# Editing a nanobody against a colicin E3-like ribonuclease domain

The target is a colicin E3-like ribonuclease domain-containing protein from Hyphomicrobiales.

Target sequence: MRDGDHGHFPPPPTLKGFPDAVRSRAKTPRDGGGLRTRWVNRGDRTIYEWDYRHGTVEVYDKRGDHKGEADANTGKMIKGRDPTRRIEP

Starting nanobody, numbered sequentially along the chain: QWQLVESGGGLVQAGGSLRLSCTASGFTFSDYNMGWYRQTAGNEREWVAFIRTSGSTYYADSVKGRFTISRDNAKNTVYLQMNSLKPEDTAVYYCAARHARSRTSNSLNGFYWGQGTPVTVSS

Every effect below comes from comparing how predicted interfaces score, so structures and outcomes alike are computed, not measured.

## R101S

R101S outperforms the starting nanobody in silico and becomes the working design. Position 101 lies in the binder's CDR3 loop, where neither arginine nor serine keeps a consistent contact with the target. The edit removes a long, positively charged side chain, but the contacts do not explain the gain.

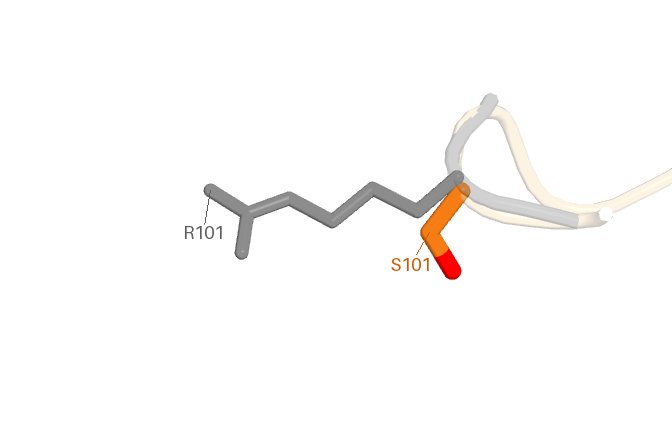
R101S, with the old side chain in gray and the new one in orange; target residues, blue in close-ups, are too distant to be drawn here. These views use one predicted model apiece and draw its polar contacts as dashes; only those that persist from model to model count as bonds in the text.

## S105T

S105T scores below the working design and is dropped. This CDR3 serine lightly brushes target T28, R36, Y60, R85, R86 and I87. Threonine gains a backbone hydrogen bond to target R85, but binder R103 loses its hydrogen bond to the backbone of target R63. The extra methyl group may nudge the loop enough to make this a poor trade.

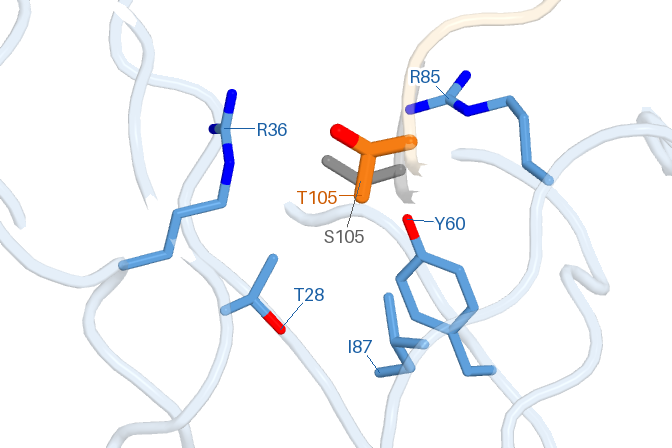
S105T among target T28, R36, Y60, R85 and I87.

## R103K

With R103K, the design ranks lower, so arginine stays. From CDR3, R103 lies against target R86, I87 and E88, forms a salt bridge with E88, and hydrogen-bonds to the backbones of R63 and I87, despite the nearby positive charge of R86. Lysine keeps the packing and the salt bridge but loses the hydrogen bonds. Arginine's branched guanidinium group, which can donate in several directions, seems to offer more than charge alone.

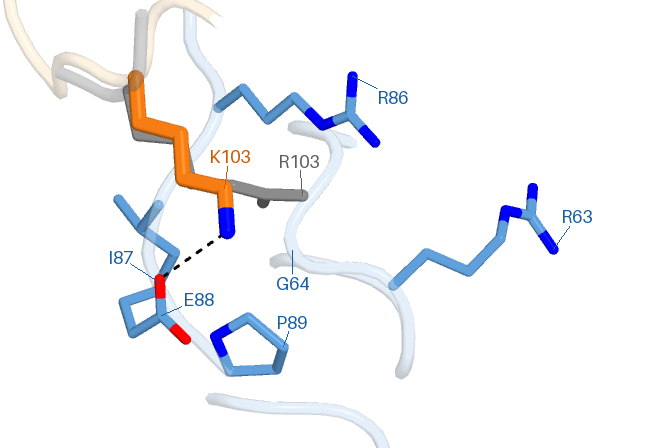
R103K beside target R63, G64 and R86 through P89.

## A100S+R103Y

A100S+R103Y underperforms by a wide margin in silico, and neither edit is kept. In the working design's CDR3, A100 only grazes target R86, while R103 is extensively engaged. The edited nanobody cannot be placed reliably on the target. Losing arginine's charge and hydrogen bonds is a plausible cause, though the two edits cannot be separated here.

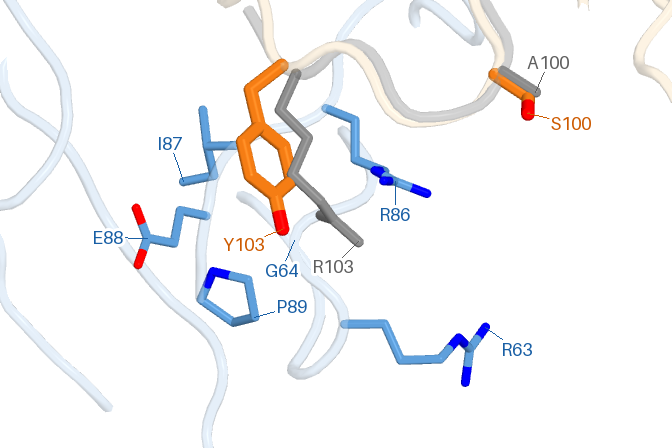
A100S+R103Y with target R63, G64 and R86 through P89.

## R103V

R103V ranks far lower than the working design and is set aside. The prediction no longer settles on a trustworthy complex, and this time a single edit is responsible. Valine is short, branched and nonpolar, so it probably cannot replace arginine's reach to the target backbone or its pairing with target E88.

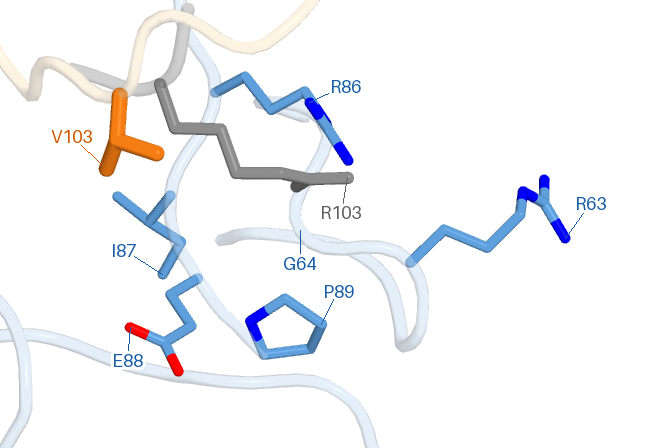
R103V near target R63, R86, I87 and E88.

## N109K

N109K scores above the working design and is carried forward alongside R101S. Neither asparagine nor lysine at this CDR3 position makes lasting contact with the target. Elsewhere, binder framework residue W47, already resting on target P83 and T84, now also meets D82. That suggests an indirect benefit, perhaps from a small change in how the nanobody sits.

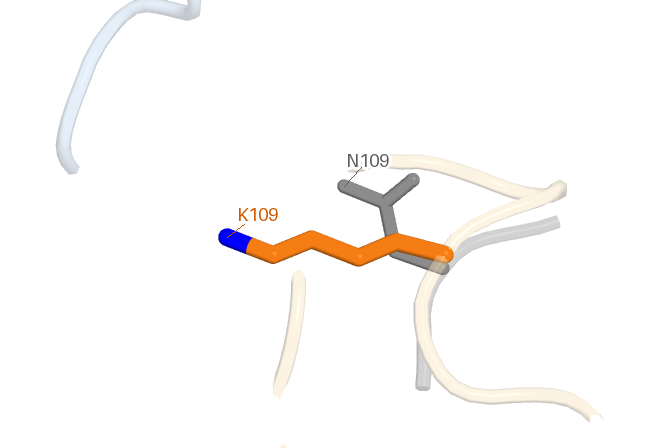
N109K, with no target residue near enough to draw.

## N106Y

The N106Y design scores far below the working design, which keeps its asparagine. This CDR3 residue makes only glancing contact with target D31 and T84, yet with tyrosine the binding arrangement becomes uncertain. Light contact need not mean spare room: the aromatic ring may crowd the target or distort the loop.

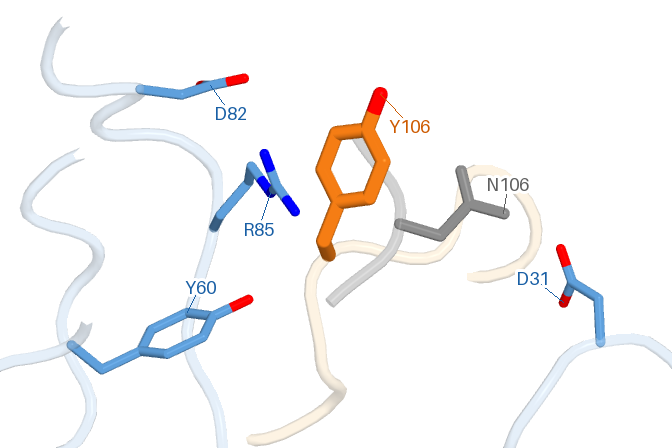
N106Y with target D31, Y60, D82 and R85.

## R52H+T104N

Together, R52H+T104N rank much lower, and both are discarded. Binder R52, in CDR2, hydrogen-bonds to the backbone of target P83, while T104, in CDR3, forms a backbone-to-backbone hydrogen bond with target R86. The variant yields no dependable complex. Histidine may be too short for the first bond, or asparagine may alter the loop shape behind the second.

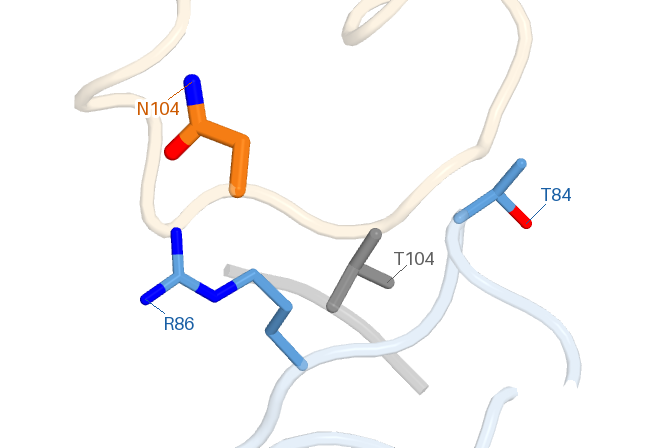
T104N laid onto the earlier design's pose, beside target T84 and R86.

## R98H+R103Q

R98H+R103Q underperforms heavily in silico and is not retained. Binder R98, another CDR3 arginine, rests against target T84 and hydrogen-bonds to its backbone. With both arginines replaced, the nanobody's placement is unresolved. Histidine has less reach, and neutral glutamine cannot form a salt bridge with target E88, so either edit could contribute.

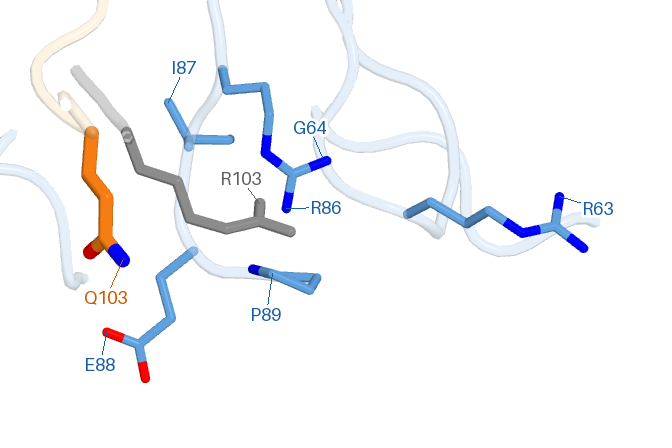
R103Q alongside target R63, G64 and R86 through P89.

## R103W

On its own, R103W scores far below the working design, so position 103 is unchanged. No reliable binding geometry emerges. Tryptophan offers a broad packing surface, but it is uncharged and has a bulky, rigid ring. Size apparently cannot stand in for arginine's flexible reach and polar contacts with target R63, I87 and E88.

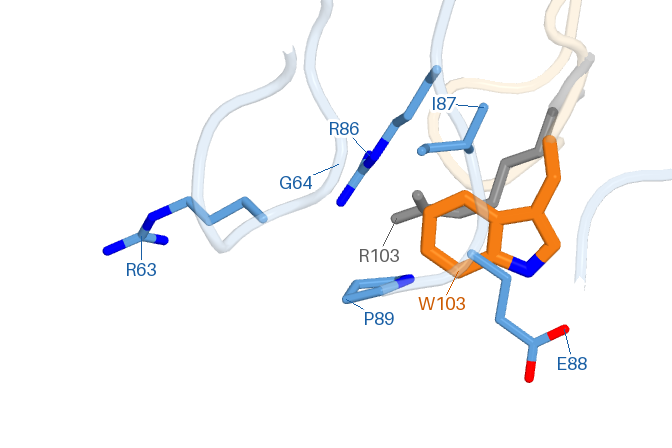
R103W next to target R63, R86, I87 and E88.

## R98Q+S105F

The design with R98Q+S105F ranks far lower and is left behind. Its predicted complex is too uncertain to read contacts from. Glutamine may fail to reproduce the hold of binder R98 on target T84. Phenylalanine may also overfill the space bordered by target T28, P29, R36, Y60 and R85 through I87, where even threonine is unfavorable. Neither explanation is tested alone.

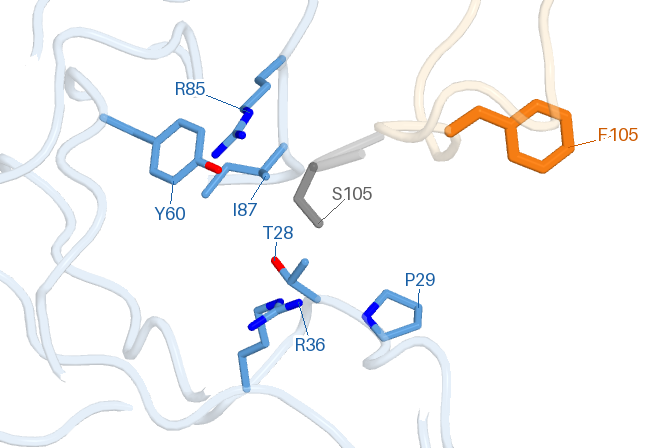
S105F laid onto the earlier design's pose, among target T28, P29, R36, Y60, R85 and I87.

## S56T+S102I

S56T+S102I outperforms the working design in silico, and both edits join R101S and N109K. Position 56, in CDR2, has no persistent target contact before or after. In CDR3, S102 skims target R86, whereas isoleucine has no regular partner. Neighboring binder R103 regains packing against target I87, hinting at a better-seated loop, but the gain cannot be assigned to either edit.

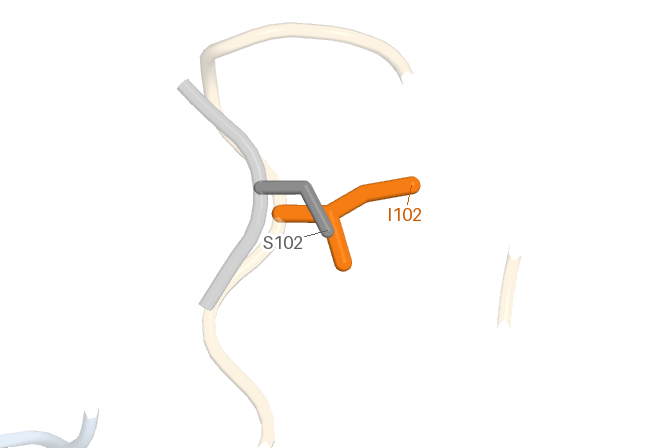
S102I, with no target residue within drawing distance.

## T104L

T104L ranks far below the working design, and threonine is kept. With leucine, the prediction finds no convincing way to dock the nanobody. The hydrogen bond from T104 to target R86 uses backbone atoms that leucine also has, so that contact alone does not explain the loss. Threonine's compact, beta-branched side chain may help hold the backbone in position.

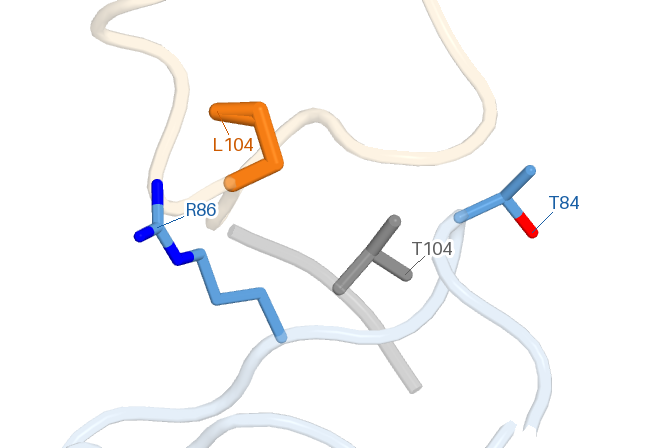
T104L laid onto the earlier design's pose, near target T84 and R86.

## F50S

F50S underperforms sharply in silico and is rejected. The phenylalanine ring in CDR2 covers target P83 and T84, which serine scarcely reaches. Binder W47 also loses its packing with target D82, as does binder R103 with target I87. A new salt bridge between binder E44 and target R53 does not compensate. Aromatic rings pack well against proline, and this one probably helps seat the wider interface.

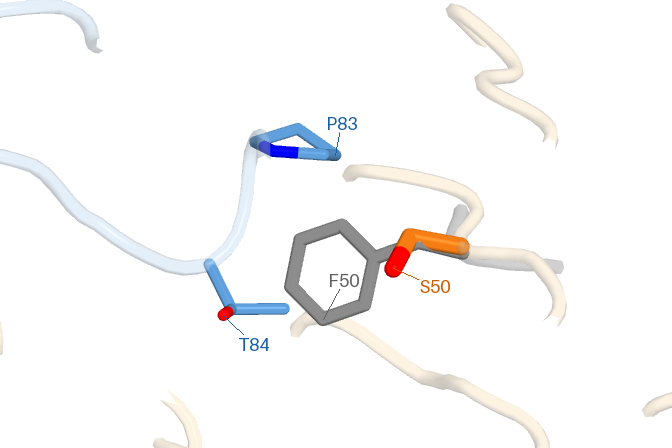
F50S opposite target P83 and T84.

## R52K+R103L

R52K+R103L scores below the working design, so both arginines remain. Lysine at 52 loses the hydrogen bond to the target's P83 backbone and only brushes D65 and P83. Leucine at 103 still lies against target R86 and E88, but gives up the salt bridge, the hydrogen bonds and the I87 packing. Any relief from repulsion near target R86 seems outweighed by these losses, though each edit's share is unknown.

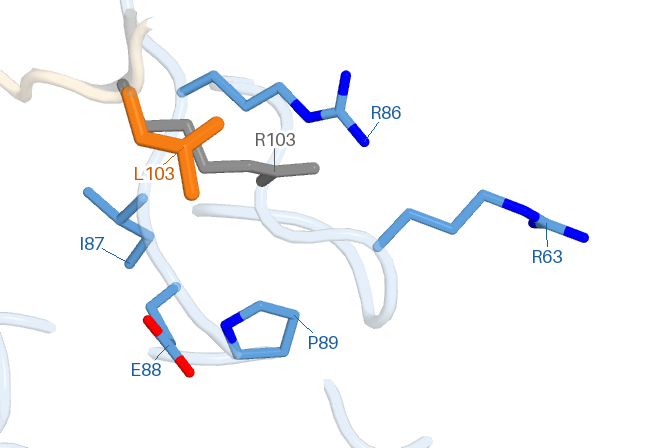
R103L with target R63 and R86 through P89.

## R103W+S105V

With R103W+S105V, the design ranks much lower, and the working design stands. Once again, the nanobody has no well-defined position on the target. R103W alone has a similar effect in an earlier design and could account for this result, so little can be concluded about valine at 105 except that it offers no rescue.

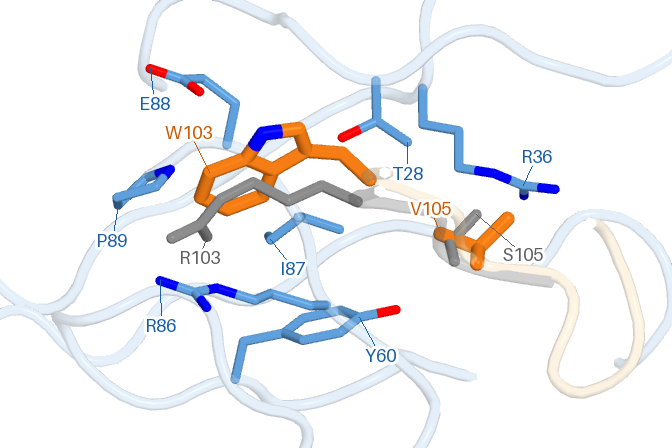
R103W+S105V amid target T28, R36, Y60 and R86 through P89.

## R98P

R98P scores far below the working design and is not adopted. The modelled arrangement becomes unreliable. Proline cannot supply arginine's hydrogen bond to the backbone of target T84, and it also constrains the binder's own backbone at the base of CDR3. The result may reflect lost contact, a reshaped loop or both.

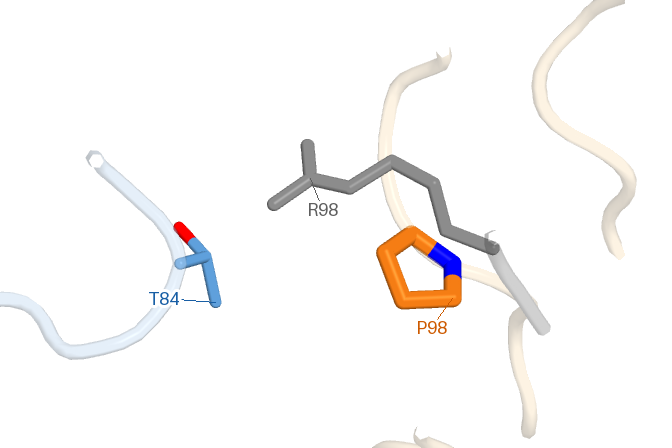
R98P laid onto the earlier design's pose, next to target T84.

## Y58F

Y58F ranks about level with the working design, which retains tyrosine. Either ring at this CDR2 position sits against target R81 and P83, suggesting that the aromatic surface matters more than the hydroxyl group. Binder R103 loses its packing against target E88, with no clear overall cost.

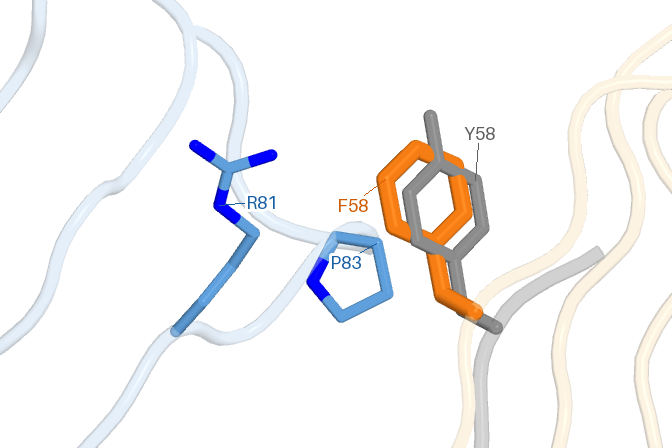
Y58F beside target R81 and P83.

## What this target wants from a binder

The best design of the series is S56T+R101S+S102I+N109K. It ranks far higher than the start, and its interface is predicted with moderate confidence.

Final sequence: QWQLVESGGGLVQAGGSLRLSCTASGFTFSDYNMGWYRQTAGNEREWVAFIRTSGTTYYADSVKGRFTISRDNAKNTVYLQMNSLKPEDTAVYYCAARHASIRTSNSLKGFYWGQGTPVTVSS

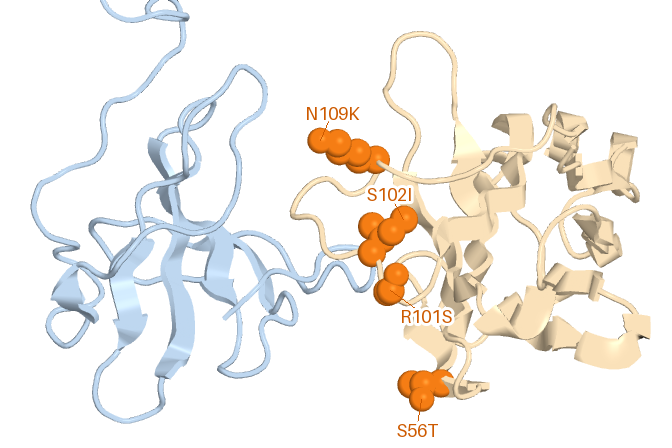
The whole final complex, with the target in pale blue, the binder in pale orange and the side chains that differ from the start as orange spheres.

The predictions favor a binder that grips the target loop from R81 to E88 with both aromatic packing and hydrogen bonds to its backbone. Binder W47, F50 and Y58 gather around target P83, while W47, F50 and F111 cover target T84. A ring is strongly preferred over serine at binder position 50, and either tyrosine or phenylalanine serves at 58.

For the polar contacts, the clearest preference is arginine at binder position 103, where it combines a salt bridge to target E88 with hydrogen bonds to the backbones of target R63 and I87. Every design that replaces it ranks lower, even with lysine. The predictions also favor keeping binder R98 and T104, which engage the backbones of target T84 and R86. Binder R52 does the same at target P83, though it is only changed in paired edits.

The edits that are carried forward all sit at binder positions with little or no direct target contact, so their predicted benefit is probably indirect. Light contact is no guarantee of tolerance, however: serine is favored over threonine at 105, and asparagine strongly over tyrosine at 106. The predictions argue against adding bulk at binder positions 104 through 106, stripping the ring from F50, or trading away the arginines that reach the target's backbone.